# Changing a nanobody against a putative Spiroplasma NADH-flavin reductase

The target was a putative NADH-flavin reductase from Spiroplasma: MKILHIGYQGKLGTRLSNELTNRKIETIKFEGDALNYQNLLTQAQGVDIIVSTVGANSVEDFETIAKNVIKIATDLNIRVLWSGGAATLIQKDGTRIADLDINTFPEELKGWIPAVYGHAKVLDLFKASPINWTFMSPALDFQDIEPIGDVKVMKTDEALYNSQNNSFASYISGAKALADELENPRYLNSRFTIVEEG

The starting nanobody, numbered sequentially rather than by an antibody scheme, was: QVQLVESGGALVQPGGSLRLSCAASGFTSSLYSSRWYRQAPGKEREWVAYIGLNNGGSSYEDSVKGRFTISRDDARNTVYLQMNSLKPEDTAVYYCAKYLGFDLPGGPESWGQGTQVTVSS

Predicted structure:
Amino acid sequence: MKILHIGYQGKLGTRLSNELTNRKIETIKFEGDALNYQNLLTQAQGVDIIVSTVGANSVEDFETIAKNVIKIATDLNIRVLWSGGAATLIQKDGTRIADLDINTFPEELKGWIPAVYGHAKVLDLFKASPINWTFMSPALDFQDIEPIGDVKVMKTDEALYNSQNNSFASYISGAKALADELENPRYLNSRFTIVEEG
Amino acid sequence: QVQLVESGGALVQPGGSLRLSCAASGFTSSLYSSRWYRQAPGKEREWVAYIGLNNGGSSYEDSVKGRFTISRDDARNTVYLQMNSLKPEDTAVYYCAKYLGFDLPGGPESWGQGTQVTVSS
């Protein structure tokens, strides 16, 4: 199994790269701009799986990267595992963060808009695509801190809550869940989510 | 810009108690989780306590479990850390942070001055 890892330099990407190295999984770290279709296509030659932990600065950039990946995966018969956002998960009150009016975001938090809505658009693109995709939505509160406990994984559109009534996961636990899915696929053509029990 | 102001730090004797407060301006939503961190001289900043989104519960670093309690009052946009049975190793500057999930800022450029807790006889 040979993996192309897009977005390896970010916080989650670093945790996944460490996990893959520790498991001795053969990985090509994608170099350059994932918006550049030809560069992505060249590096995708001969891989079995693309795993993405990309960030982007706009919804349009998330869309472009996802469309590039979908086209490459279609043409080369590559499986895609995408680390996305939690904004499309249904919270306990029945709402989704992705359904919030963009104008209701506090001014100091408008930098979150690309991740909130971009990953939601990517999920829609995957659902409409012919590829073999898997999408991880992390917990509603997903932070780069030490784990508080063991990670639980489930195929669902509903946010998961632990016994403390928290939808929390660490990046370390997210990276482990991604690596587990890469080694032993369980969530083909679906979205799974996570929570830490602590 | 969101501003976080910690208060309530003091000099206390071992076994004493303190209540820290973290007031935020510019936060208008209960979509935030909150954390307390601390940094002792010569040490890295460490996570202490977490309280989750939307009436979520709390979690604690092992060394403070049973002694510290995080709570919040969303109407006052304030988070508290009740510290009981204080020990000399709890001596540190305490910082708070507020996060909307998805890896959003609450990091070093957002830190206030913190509030000093000193536990000594």

All structures and outcomes here were computed predictions, not measurements.

## CDR3 and the neighbouring loops

The first mutant carried L104G in CDR3, removing a leucine that lay against W112 on a target helix. With the starting design as parent, the predicted binding outcome was a wash. The glycine backbone hydrogen-bonded to target Y171, binder F102 gained a backbone bond with target L140, and binder F27 settled against target E108. These contacts may have offset the lost packing, but the change was not kept.

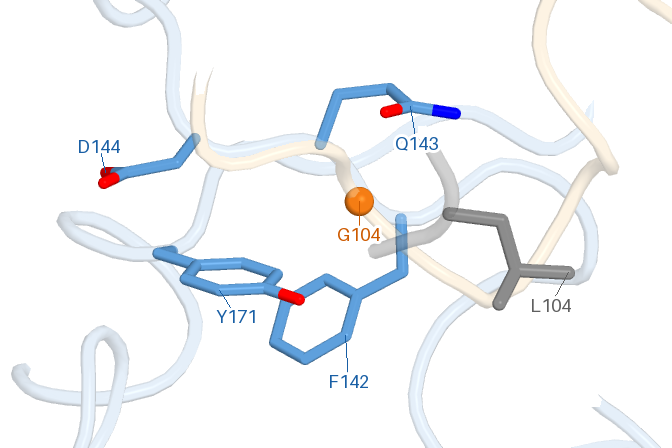
L104G near target F142, Q143 and Y171, with the old binder laid onto the new pose, the old side chain gray, the new residue orange and target residues blue. Dashes in these pictures mark polar contacts in a single prediction; the description keeps to bonds found in a majority of the models.

The next mutant combined Y32A in CDR1 with L100I in CDR3. The tyrosine had no consistent target partner, while the leucine rested on target W112. If this pair were made, binding would probably be compromised. No reliable pose emerged. Either losing the aromatic ring or branching closer to the backbone could have disturbed the loops.

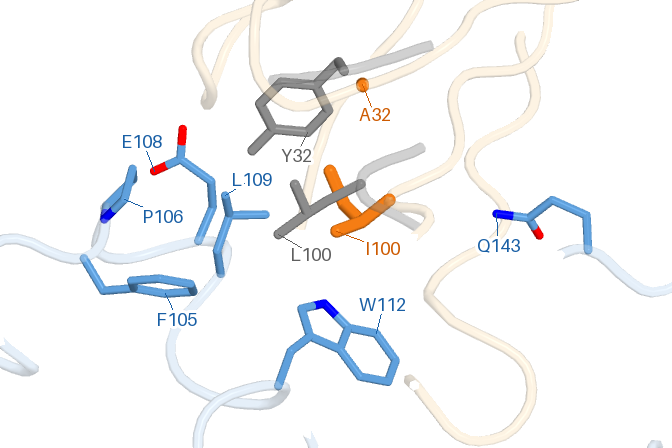
L100I and Y32A, shown with target F105, E108, L109 and W112.

N55Y in CDR2 came with G101T in CDR3. The asparagine only grazed target N165, and the glycine lightly touched target W112 and L140 through Q143. The predicted effect on affinity was strongly detrimental, and the binder could not be placed with confidence. There may have been too little room for threonine, although the tyrosine could also have been responsible.

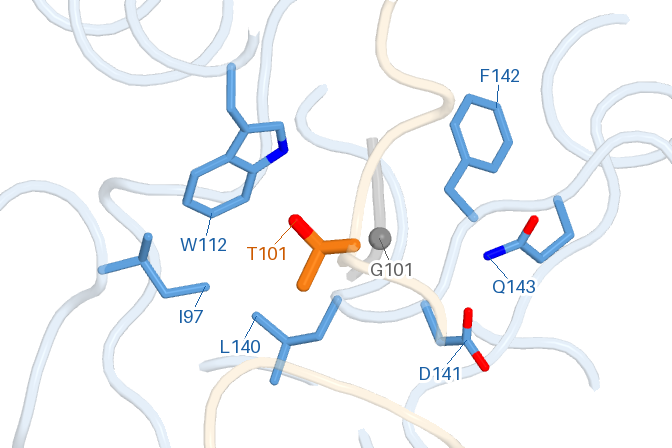
G101T beside target W112 and L140 through Q143.

G57S and S58Y changed adjacent CDR2 residues. The glycine backbone hydrogen-bonded to target N166 and to the backbone of target Q164, while the serine merely brushed those residues. Against the parent, the computed binding outcome was a large loss. With no dependable pose, disruption of this backbone pairing was only a plausible guess.

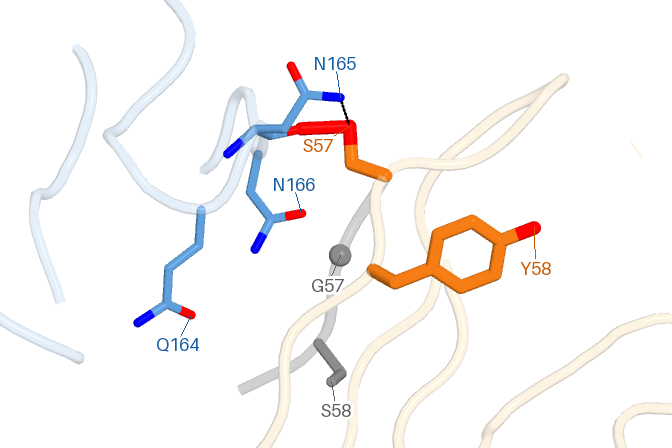
G57S and S58Y beside target Q164, N165 and N166.

L100V shortened the CDR3 leucine that leaned on target W112. With this change, binding would be expected to stay about the same. Valine lay against target L109 instead, and binder F102 gained a backbone bond with target L140. One hydrophobic contact apparently substituted for another, and the parent kept its leucine.

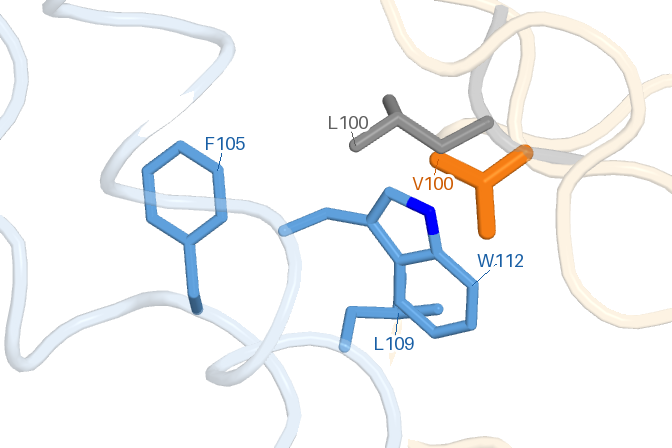
L100V among target F105, L109 and W112.

F27R replaced a CDR1 phenylalanine in glancing contact with target E108. The modelled effect on affinity was detrimental. Arginine can pair with glutamate, but there was no trustworthy pose to support a salt bridge. An aromatic residue here often braces CDR1 in nanobodies, so the cost may have been internal.

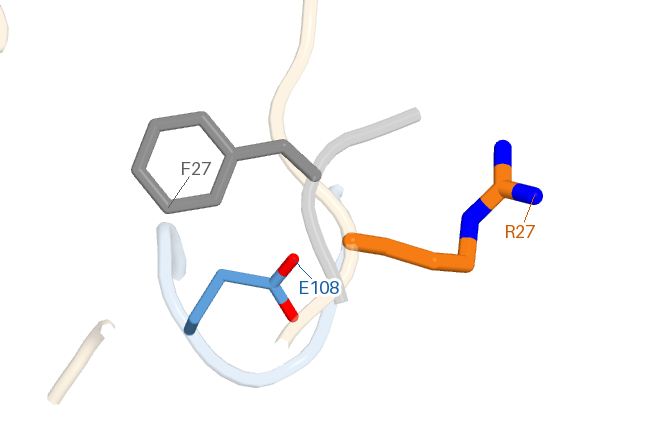
F27R near target E108.

G101W and F102R altered CDR3 together. The glycine had skimmed target W112 and L140 through Q143, and the phenylalanine had sat against target I97. Relative to the parent, the predicted binding outcome was a loss, with the pose left uncertain. Crowding by tryptophan and a charge beside a hydrophobic surface were both reasonable suspects.

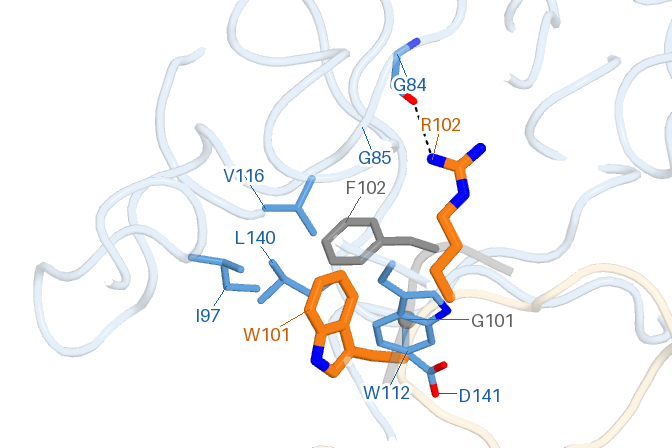
G101W and F102R near target I97, W112, V116 and L140.

G57S was then tried alone, at the CDR2 glycine whose backbone bonded to target Q164 and N166. If it were made, binding would be expected to suffer badly. No convincing pose was found. This change was therefore enough to account for the earlier loss alongside S58Y, perhaps because pairing with the target loop required glycine's small size or backbone freedom.

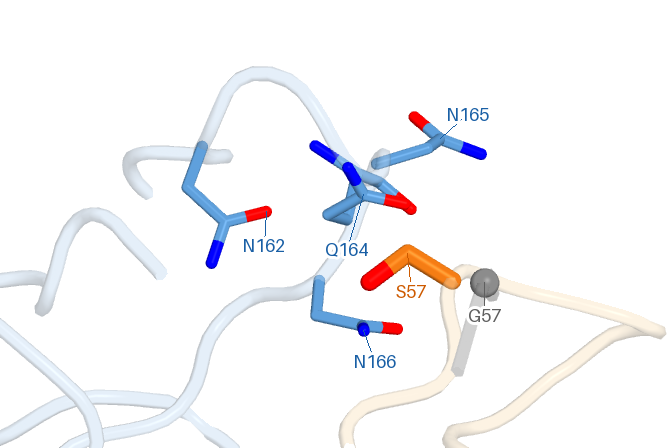
G57S laid onto the parent's pose, near target Q164, N165 and N166.

L104G returned together with P105H, still on the starting design. In CDR3, the leucine had contacted target W112, while the proline had no lasting partner. The predicted effect on affinity was strongly beneficial, and this mutant became the parent.

The pose shifted, with binder H105 lying against target W112 and A115 and binder G104 bonding backbone to backbone with target L140. Binder F102 added packing against target F105 and L109, plus its own backbone bond with target L140. Since L104G alone had been neutral, P105H mattered, though it may have needed the glycine. Plausibly, glycine let the backbone approach while the histidine ring took over covering the tryptophan.

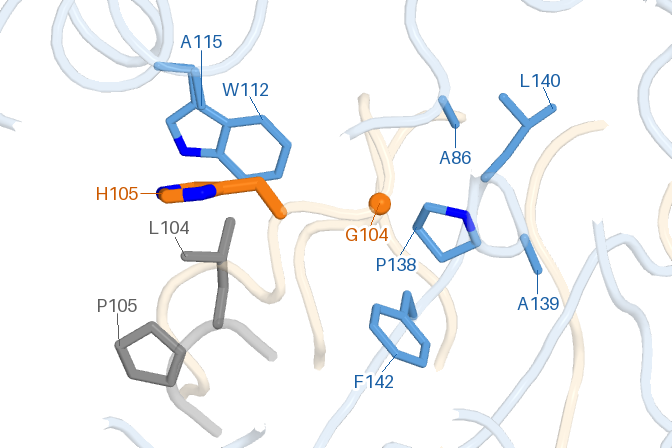
L104G and P105H near target W112, A115 and L140, with the old binder laid onto the new pose.

## CDR1 and the CDR3 backbone

T28I changed a CDR1 threonine that made no persistent target contact. Compared with the new parent, the computed binding outcome was a loss. Isoleucine found no steady partner either, while binder L100 left target W112 and binder F102 lost its backbone bond with target L140. Local contacts did not explain these distant effects.

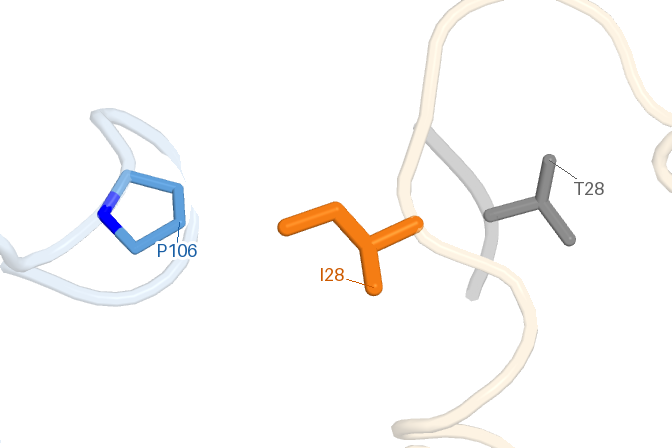
T28I, shown with target P106.

L100E and G104Q came together in CDR3. The leucine had packed against target L109 and W112 and bonded through its backbone to target Q143, while the glycine had paired with the backbone of target L140. If both were made, binding would be expected to weaken severely. The pose was unresolved. Burying a charge among hydrophobic residues could have been costly, as could adding a side chain where the backbones met.

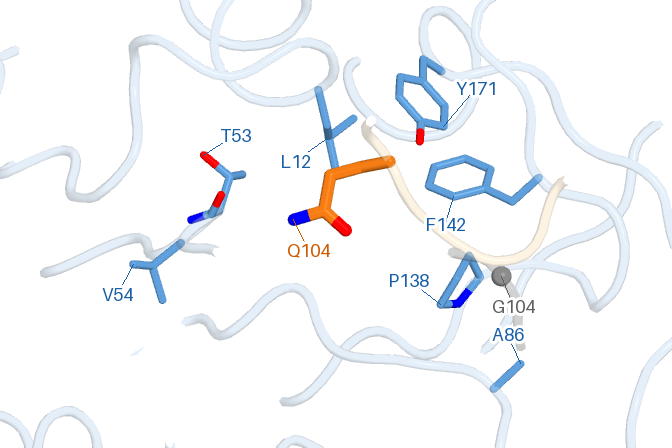
G104Q laid onto the parent's pose, near target A86, P138, F142 and Y171.

S33K replaced the CDR1 serine that hydrogen-bonded to target D141. The modelled effect on affinity was severely detrimental, and no reliable placement emerged. Although lysine complements aspartate in charge, it was probably too long for a spot that a short hydroxyl side chain already reached.

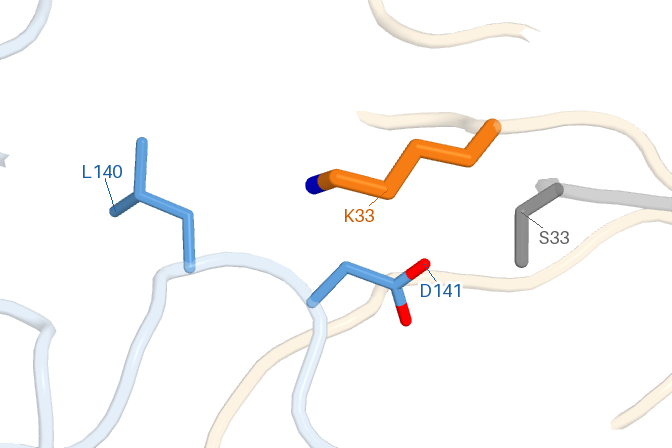
S33K beside target L140 and D141.

## CDR2 and the tip of CDR3

G57R was paired with D103S. The CDR2 glycine had bonded to target Q164 and N166. The CDR3 aspartate had hydrogen-bonded to the backbones of target A86 and A87 and nestled against target A87, W112 and V116. The predicted binding outcome against the parent was a large loss, without a credible pose. Losing the glycine was suspect given the G57S result, so the cost of D103S remained unknown.

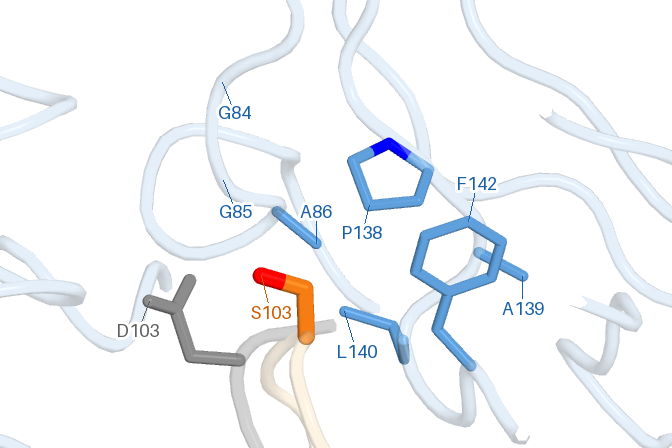
D103S near target G85, A86, P138 and L140.

S58A removed the hydroxyl from a CDR2 serine that only brushed target Q164 and N166. If it were made, binding would probably be improved, and on that prediction it joined L104G and P105H in the parent. Alanine touched the same residues just as lightly, and binder F102 lost its backbone bond with target L140. The contacts did not explain the gain, but they suggested that this bond was dispensable.

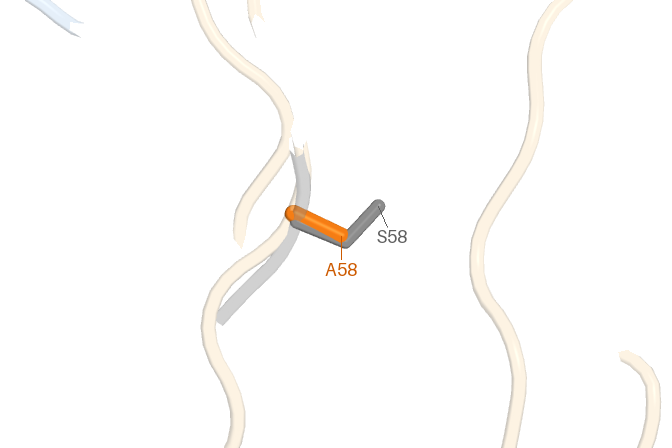
S58A, with no target residue close enough to be drawn.

G104F put an aromatic ring on the CDR3 residue that paired with the backbone of target L140. The computed effect on affinity was strongly detrimental. Phenylalanine lay against target W112, and its backbone bonded to target Y171 instead. Binder Y37 and F102 lost their packing against target E146 and F105, respectively, and binder D103 lost its backbone bond with target A86. The bulk seemed to have unseated the loop, at a cost the new contacts did not repay.

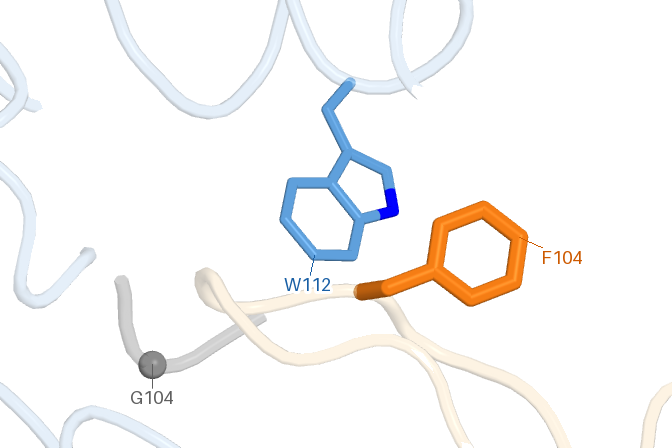
G104F beside target W112, with the old binder laid onto the new pose.

S59M in CDR2 accompanied F102I in CDR3. The serine had rested on target I148, and the phenylalanine had spanned target I97, F105, L109, W112 and V116. Relative to the parent, the predicted binding outcome was a heavy loss.

Methionine kept target I148 and reached Q164 and N166, but isoleucine retained only target I97 and F105. Hydrogen bonds from binder R35 to the target E146 backbone and from binder G107 to target Q143 also disappeared. Poorer filling of the hydrophobic patch was a likely cause, although neither change was tested alone.

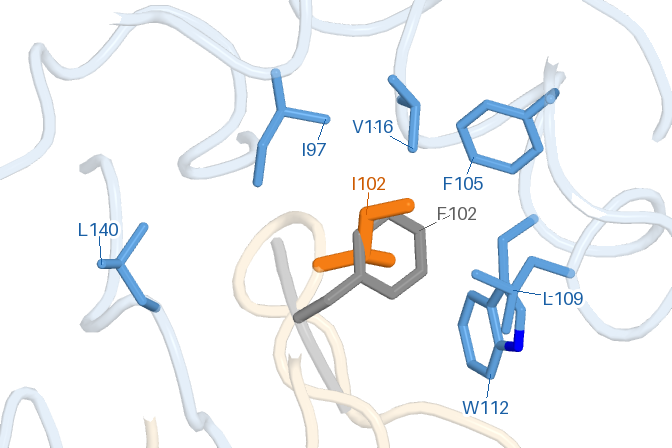
F102I among target I97, F105, L109, W112 and V116.

Y50K in CDR2 was combined with D103V in CDR3. The tyrosine had hydrogen-bonded to target D141 and lain against target I148, N166 and F168. The aspartate had made backbone bonds with target A86 and L140 and touched target I97 and V116. With both changes, binding would be expected to be badly compromised.

The binder shifted, leaving lysine only grazing target Q143, I148 and F168, and valine against target W112. Binder R35 and Y37 lost their polar links to target E146. New hydrogen bonds, from binder S33 and R35 to target Q143 and from binder F102 to target A86, apparently did not compensate. Either change could have dislodged the binder.

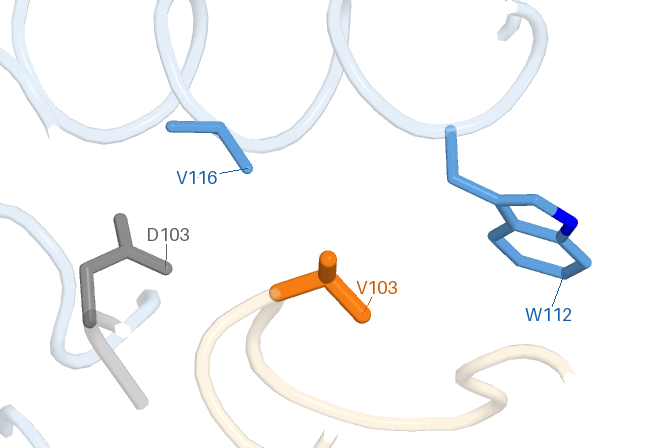
D103V near target W112 and V116, with the old binder laid onto the new pose.

## The interface as a whole

The best design carried S58A, L104G and P105H and was predicted to bind far better than the start, with a confidently modelled interface: QVQLVESGGALVQPGGSLRLSCAASGFTSSLYSSRWYRQAPGKEREWVAYIGLNNGGASYEDSVKGRFTISRDDARNTVYLQMNSLKPEDTAVYYCAKYLGFDGHGGPESWGQGTQVTVSS

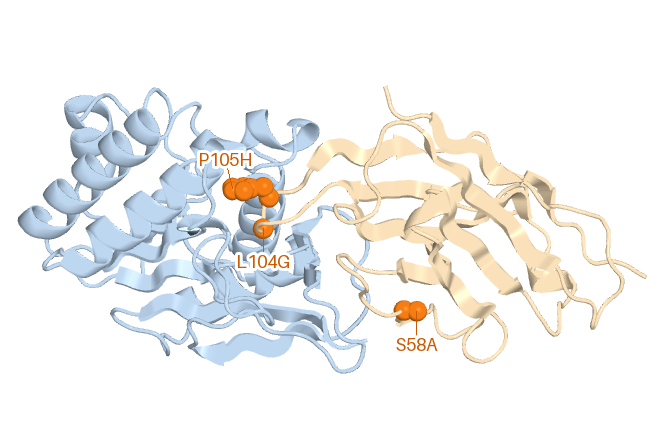
The final complex, with the target pale blue, the binder pale orange and the changes S58A, L104G and P105H as orange spheres.

The predictions favored a CDR3 that covered the target's hydrophobic surface from I97 to V116 while bonding through its backbone to target A86, L140 and F142. On the binder, that meant an aliphatic residue at 100 (valine matched leucine in the starting design), phenylalanine at 102, aspartate at 103, and especially glycine at 104 together with histidine at 105. The case for 102 and 103 rested on contacts and double mutants only.

Elsewhere, the favored binder had a short, polar S33 and an aromatic Y50 facing target D141, with R35, Y37 and W47 meeting target I145, E146 and I148. Beside target Q164 and N166, the predictions preferred glycine at binder position 57 and alanine at 58. They argued against even serine at 57, bulk at 104 once H105 was present, and isoleucine at 28. They also disfavored long, positive side chains at 27 and 33, despite the acidic target residues nearby.